Scientist: The target is a HEAT repeat domain-containing protein from Cyclobacteriaceae, possibly just one domain of it. Its sequence is ALGKMKDPAMLDNFRRIYEADESYLVKAQALIAIGENGNQSQLRFLTEASKVRSPRNTLKIAAERAMELIRNPNP

The starting design is a 70-residue minibinder: SESEREDLEKLVASLSKLAKKVPKNSKSRKRLDSLIKRARKILKDHGDSKEGLSEILKIASEIIRILAAA

Here is the predicted structure of the unmutated complex.
Amino acid sequence: ALGKMKDPAMLDNFRRIYEADESYLVKAQALIAIGENGNQSQLRFLTEASKVRSPRNTLKIAAERAMELIRNPNP
Amino acid sequence: SESEREDLEKLVASLSKLAKKVPKNSKSRKRLDSLIKRARKILKDHGDSKEGLSEILKIASEIIRILAAA
């Protein structure tokens, strides 16, 4: 059977939502979506997102949670 | 809290704006409209409770997944 690449376009689209939207809350939800649907290939991107200044550390918290989801996918 | 409720109201409003870019006749748009309606009802009925706010965040996550697939 062919490998199913069900999510490569989705991961790109999550990143596009993160990059384009002005709302830190929408950006945070996009980061969480990357954590829920991504893999170790997104860890570098998420690390950089965790450094972005945001109100109440909104992006840092979301990025760190997303990285935890990738590192521990079935807690 | 009042601050968390206000943030979630802004989040839902922002997601509604994104949803309007999805074609009106599509299955994705129908699902988005339904989820947004449900999130707004929870804000109205349970917006002061931790359980209500948590449910809205779960709905927001599903909305993002649909937007990414659309």
């Amino acid at each position: 059977a062919l490998g199913k690449m069900k999510d490569p376009a989705m991961l790109d689209n999550f990143r596009r939502i993160y990059e384009a939207d002005e709302s830190y809350l929408v950006k945070a939800q996009a980061l969480i979506a990357i954590g829920e649907n991504g893999n170790q290939s997104q860890l570098r991107f998420l690390t950089e997102a965790s450094k972005v200044r945001s109100p109440r550390n909104t992006l840092k918290i979301a990025a760190e949670r997303a990285m935890e989801l990738i590192r521990n996918p079935n807690p | 809290s009042e601050s968390e409720r206000e943030d979630l109201e802004k989040l839902v409003a922002s997601l509604s704006k994104l949803a309007k870019k999805v074609p009106k006749n599509s299955k994705s748009r129908k699902r988005l409209d339904s989820l947004i309606k449900r999130a707004r009802k929870i804000l109205k009925d349970h917006g002061d409770s931790k359980e209500g706010l948590s449910e809205i965040l779960k709905i927001a996550s599903e909305i993002i997944r649909i937007l990414a697939a659309a």

Where does it sit?

Colleague: Its first and third helices lie against a mostly helical patch, where the target's Met10, Phe14, Leu25 and Val26 mix with polar Asn13, Gln29 and Arg56. All the structures and binding effects here are computed, so however plausible, none is a measurement.

Scientist: Each mutant is built on the best binder so far, the template. Does Ile64 to Glu improve complementarity with the target?

Colleague: No, predicted binding worsens. The binder's Ile64, in helix 3, rests against the target's Phe14 and Gln29. The mutant has no reliable placement, probably because a carboxylate is costly to bury beside an aromatic ring.

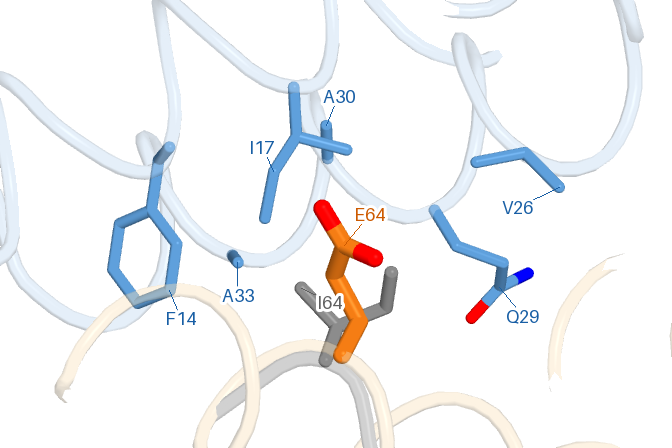
Ile64 to Glu, laid onto the earlier pose near target Phe14 and Gln29, with the old side chain gray, the new one orange and target residues blue. Here and below, any dashes link polar atoms that lie close in one sampled model; the discussion ignores those that don't recur across predictions.

Scientist: Does Ala60 to His leave binding unchanged?

Colleague: No, predicted binding goes down sharply. Ala60, also in helix 3, fits its methyl group against the target's Gln29. With histidine the complex becomes uncertain, which suggests too little room for a ring.

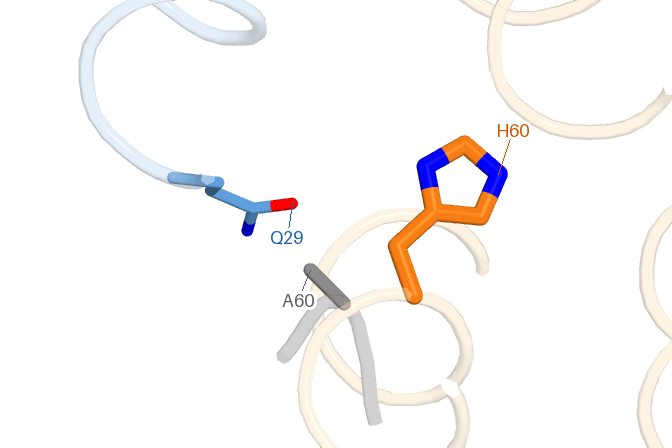
Ala60 to His, with target Gln29.

Scientist: Do Asp7 to Glu, Leu11 to Tyr and Ala68 to Phe together bring stronger binding than the template's?

Colleague: No, modelled binding weakens greatly. In helix 1, Asp7 touches the target's Leu25 and forms a salt bridge with its Arg56, while Leu11 nestles among Leu25, Val26 and Gln29. Ala68, in helix 3, meets target Asn13 and Phe14. No dependable arrangement emerges. The new rings may crowd the interface, but no single edit can be blamed.

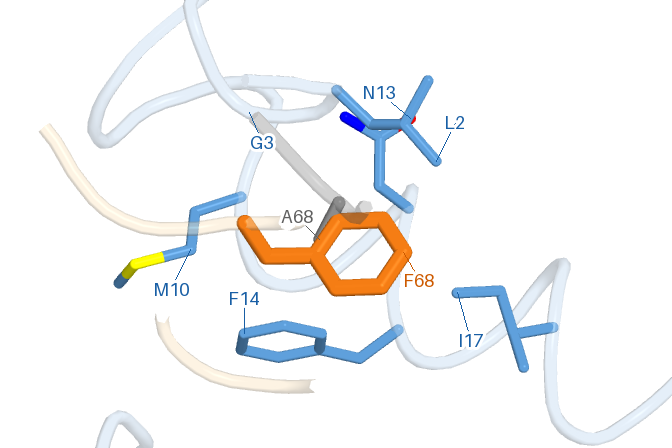
Ala68 to Phe, with target residues including Met10, Asn13, Phe14 and Ile17.

Scientist: How's binding affected by Asp7 to Ser with Leu57 to Tyr?

Colleague: Very negatively, in the prediction. Serine lacks the charge for a salt bridge to the target's Arg56, and tyrosine adds bulk in helix 3 where Leu57 only grazes target Gln29. Either could explain why the mutant finds no convincing position.

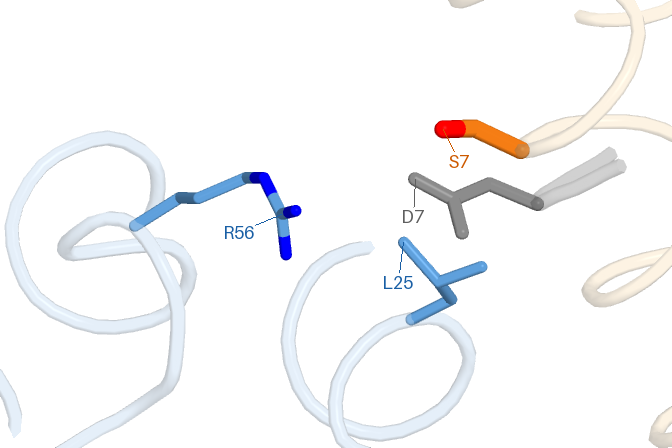
Asp7 to Ser, with target Leu25 and Arg56.

Scientist: Does the Leu57 to Met mutant show enhanced affinity over the template?

Colleague: No, predicted affinity is diminished, and the docking is uncertain. Leucine's faint contact with the target's Gln29 hardly explains that. Perhaps its branched shape supports the binder's own fold better than flexible methionine does.

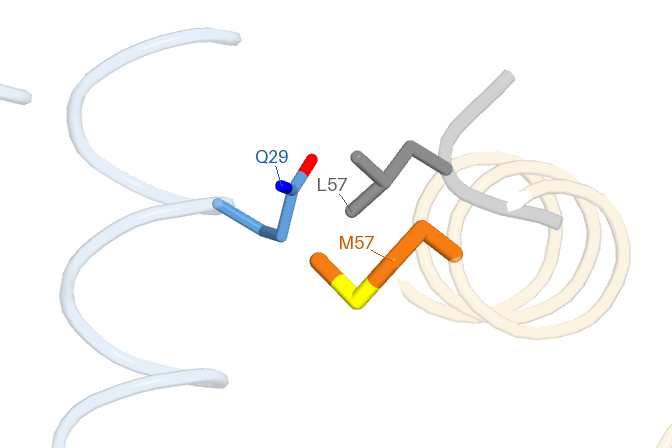
Leu57 to Met, with target Gln29.

Scientist: Would ordering Ala13 to Ser, Ile42 to Lys and Asp45 to Glu together give me a better binder than I have now?

Colleague: No, a much worse one is expected. Ala13 in helix 1 and Ile42 and Asp45 in helix 2 have no lasting contact with the target, so the interface doesn't explain the mutant's unreliable placement. Exchanging hydrophobic isoleucine for charged lysine might disturb the helical bundle. The starting design remains the template.

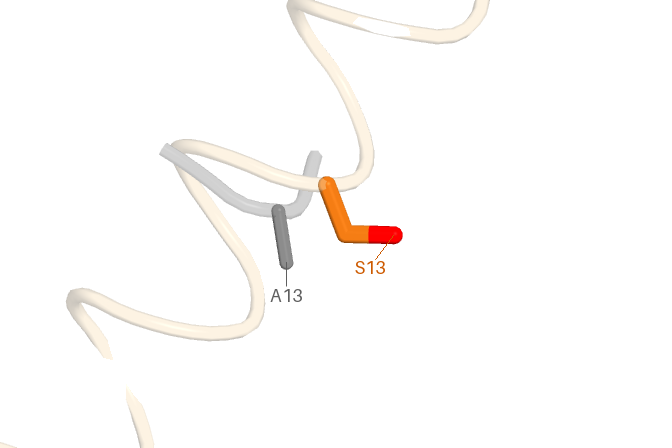
Ala13 to Ser, with no target residue close enough to draw.

Scientist: Does Lys10 to Glu make for a better match with the target?

Colleague: Yes, predicted binding improves greatly. Lys10 in helix 1 has no consistent partner, whereas glutamate settles against the target's Leu25. The gain comes despite losing a hydrogen bond from the binder's Ser61 to target Gln29. Negative charge may also suit the area near the target's Arg56, though Glu10 forms no salt bridge. This mutant becomes the template.

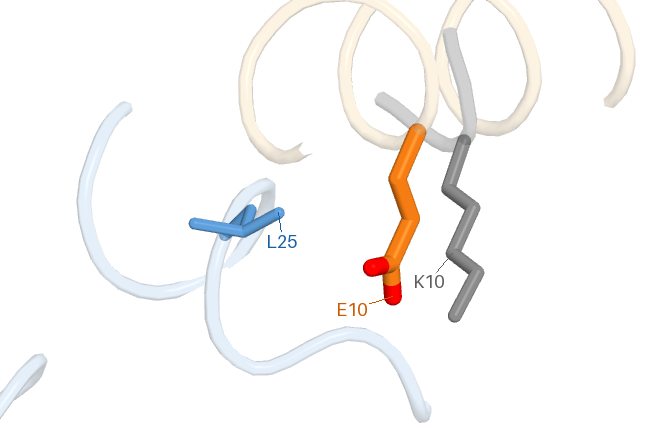
Lys10 to Glu, with target Leu25.

Scientist: Is binding unchanged with Leu11 to Trp, Leu67 to Ile and Ala68 to Ser?

Colleague: No, computed binding falls a long way. Leu11 fits among the target's Leu25, Val26 and Gln29. In helix 3, Leu67 brushes target Ile17, and Ala68 lies against Met10, Asn13 and Phe14, hydrogen bonding to Asn13 through the backbone. The mutant's position is unresolved. Tryptophan could be too large or serine too polar, but the three effects can't be separated.

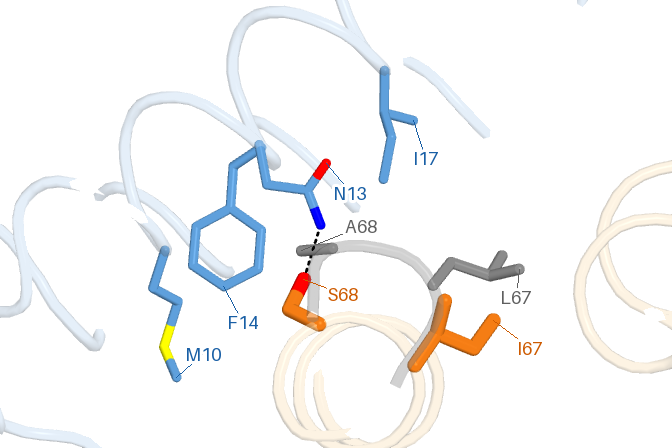
Ala68 to Ser and Leu67 to Ile, with target Met10, Asn13, Phe14 and Ile17.

Scientist: Does Glu10 to Lys with Ser14 to Ala bring about stronger binding?

Colleague: No, predicted binding is far weaker. Lysine only skims the target's Leu25, where glutamate sits snugly. One turn along helix 1, alanine keeps serine's light touch on target Ser23 and Val26. The reversal at position 10 is the likelier cause, given how those two side chains compare on their own.

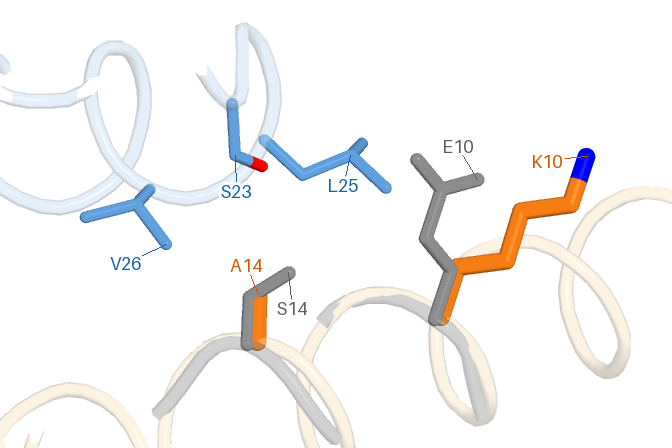
Ser14 to Ala and Glu10 to Lys, with target Ser23, Leu25 and Val26.

Scientist: What happens to binding with Leu11 to Val, Leu18 to Lys and Ala68 to Ile?

Colleague: It suffers badly in the prediction, with no trustworthy complex. Valine shortens the side chain that reaches the target's Leu25, Val26 and Gln29. Lysine adds charge in helix 1 where Leu18 grazes target Asp21 and Val26. Isoleucine adds bulk where Ala68 approaches Met10, Asn13 and Phe14. Any of these might contribute.

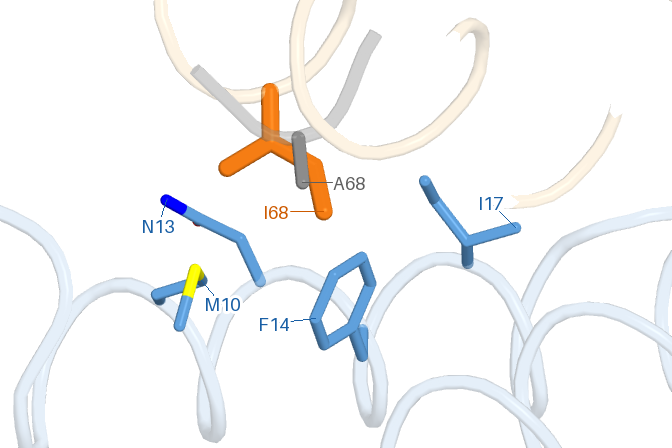
Ala68 to Ile, with target Met10, Asn13, Phe14 and Ile17.

Scientist: Is affinity enhanced in the Ser49 to Thr mutant?

Colleague: No, predicted affinity is comparable. Position 49 lies in a binder loop, and neither residue keeps contact with the target, so the extra methyl group probably has little to act on. The template stays as it is.

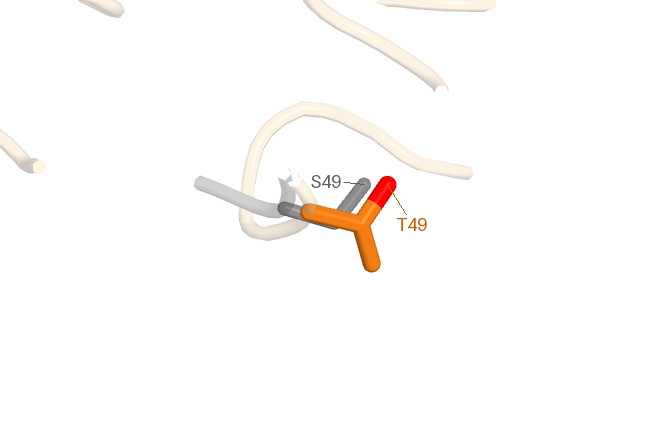
Ser49 to Thr, with no target residue close enough to draw.

Scientist: Would I get a better binder by ordering Ser14 to Gly, Ser49 to Thr and Arg65 to Tyr together?

Colleague: Yes, a better one is predicted. In this template, Arg65 in helix 3 touches the target's Phe14 and hydrogen bonds to Asn37. Tyrosine lies against both and against Met10. Gly14 keeps only a faint contact with target Val26, and Thr49 still has no partner. An aromatic ring suits a methionine and phenylalanine surface, so tyrosine plausibly helps, though this mutant doesn't isolate it. All three edits enter the template.

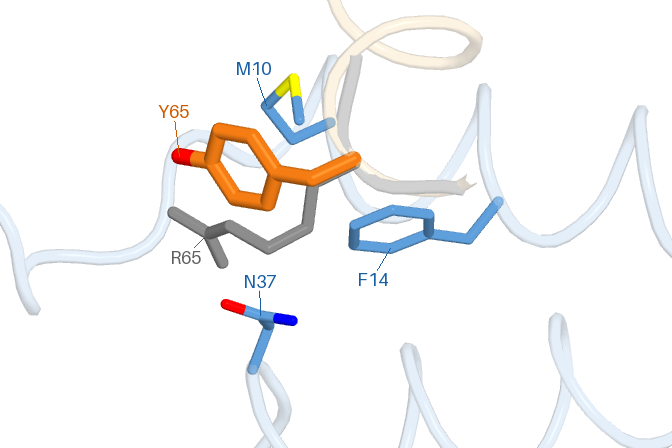
Arg65 to Tyr, with target Met10, Phe14 and Asn37.

Scientist: Does Gly14 to Trp with Ala60 to Ser improve the fit at the interface?

Colleague: No, modelled binding worsens. Tryptophan covers the target's Ser23 and Val26, where glycine scarcely reaches Val26, and serine grazes target Gln29 much as alanine does in this template. The contacts don't explain the loss, but they show that touching more of the target needn't improve a design.

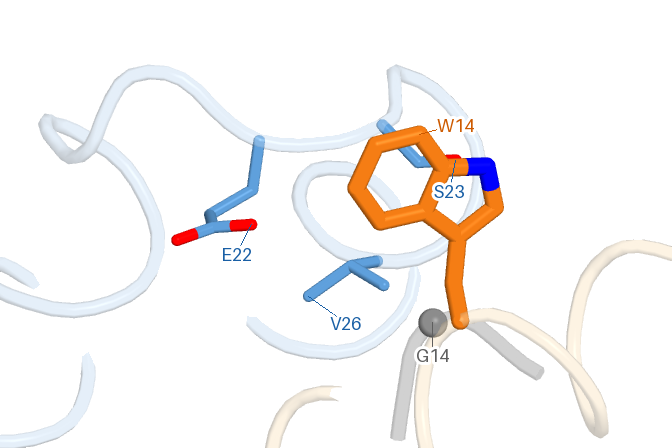
Gly14 to Trp, with target Glu22, Ser23 and Val26.

Scientist: Does Tyr65 to Glu leave binding as it is?

Colleague: No, predicted binding goes down. Glutamate keeps the contact with the target's Phe14, gives up Met10 and Asn37, and brings negative charge close to target Glu36. The binder's Ala68 and Ala69 also lose hold of Met10. Repulsion and reduced packing probably both matter.

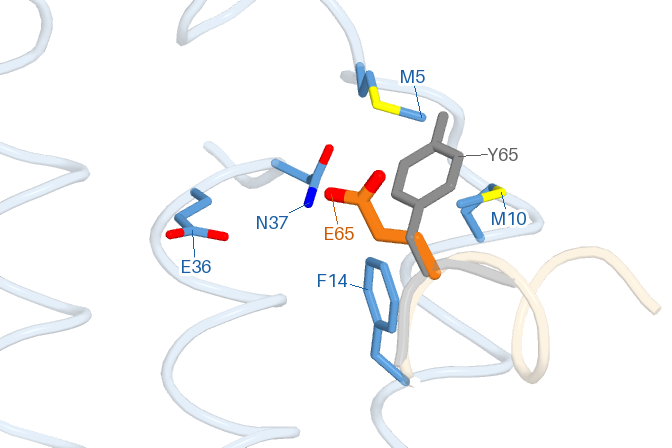
Tyr65 to Glu, with target Met5, Met10, Phe14, Glu36 and Asn37.

Scientist: Does Asp7 to Asn with Tyr65 to Leu bind more strongly than the template?

Colleague: No, computed binding weakens markedly. Asparagine still touches the target's Leu25 but, being neutral, loses the salt bridge to Arg56. Leucine keeps target Phe14 but misses Met10 and Asn37, so hydrophobicity alone doesn't reproduce tyrosine's contacts. Both helices give something up, and their shares of the loss are unknown.

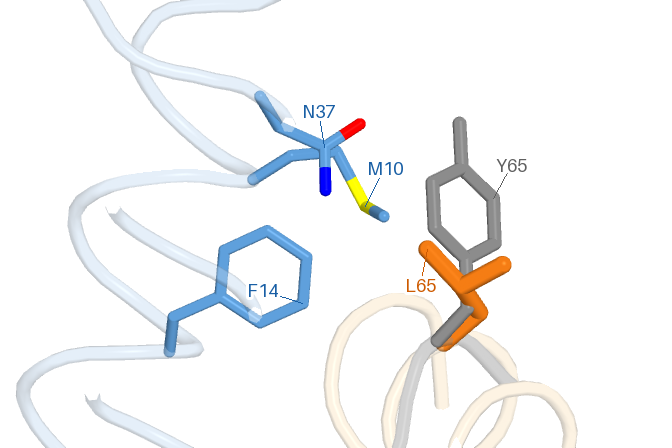
Tyr65 to Leu, with target Met10, Phe14 and Asn37.

Scientist: How's binding affected by Ile64 to Val with Leu67 to Ile?

Colleague: Positively, according to the prediction. Valine stays against the target's Phe14 while letting go of Gln29, and isoleucine makes firm contact with target Ile17, which leucine only brushes. These small hydrophobic changes may seat helix 3 better, though neither earns the credit alone. Both are carried forward.

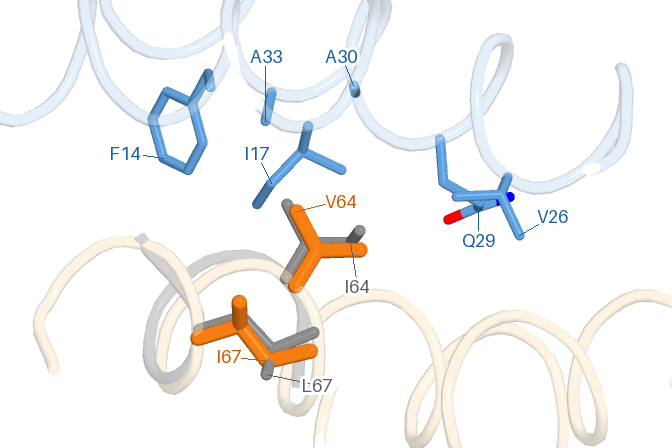
Ile64 to Val and Leu67 to Ile, with target residues including Phe14, Ile17 and Gln29.

Scientist: Which design comes out best overall?

Colleague: That last mutant, which has a confidently modelled interface and is predicted to bind far better than the start. It carries Glu10, Gly14, Thr49, Val64, Tyr65 and Ile67: SESEREDLEELVAGLSKLAKKVPKNSKSRKRLDSLIKRARKILKDHGDTKEGLSEILKIASEIVYIIAAA

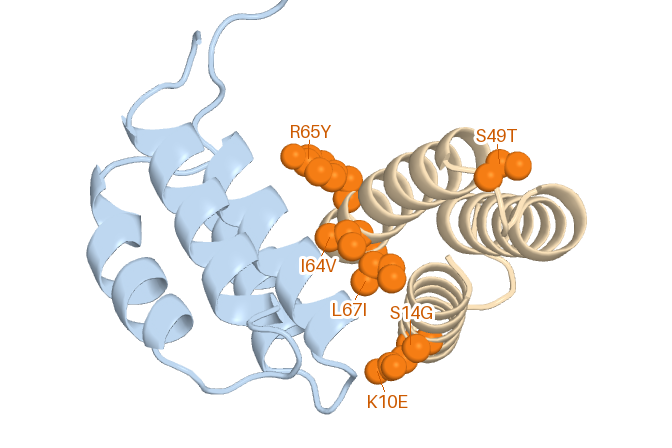
The final complex, with the target pale blue, the binder pale orange and side chains that differ from the start as orange spheres.

Scientist: So what does this target want from a binder?

Colleague: On helix 1, the predictions favor acidic Asp7 paired with the target's Arg56, and Glu10 against its Ser23 and Leu25, the clearest gain from a single edit. They keep medium-sized hydrophobics, Leu11 and Leu15, against target Val26. In the final model, the binder's Lys17 and Leu18 also meet target Glu22, the lysine through a salt bridge.

On helix 3, they favor branched hydrophobics, Val64 against the target's Phe14 and Ile67 against its Ile17. Tyr65 offers both kinds of chemistry, finally lying against target Phe14, Ala33 and Asn37 while hydrogen bonding to Glu36 and Asn37. Small Ala68 sits close to target Met10, Asn13 and Phe14, with Ala69 also covering Met10.

They disfavor lysine at binder position 10, histidine at 60, methionine at 57 and glutamate at 64 or 65. Removing the charge at 7, resizing Leu11 or enlarging Ala68 also looks risky, although that evidence comes only from combined edits.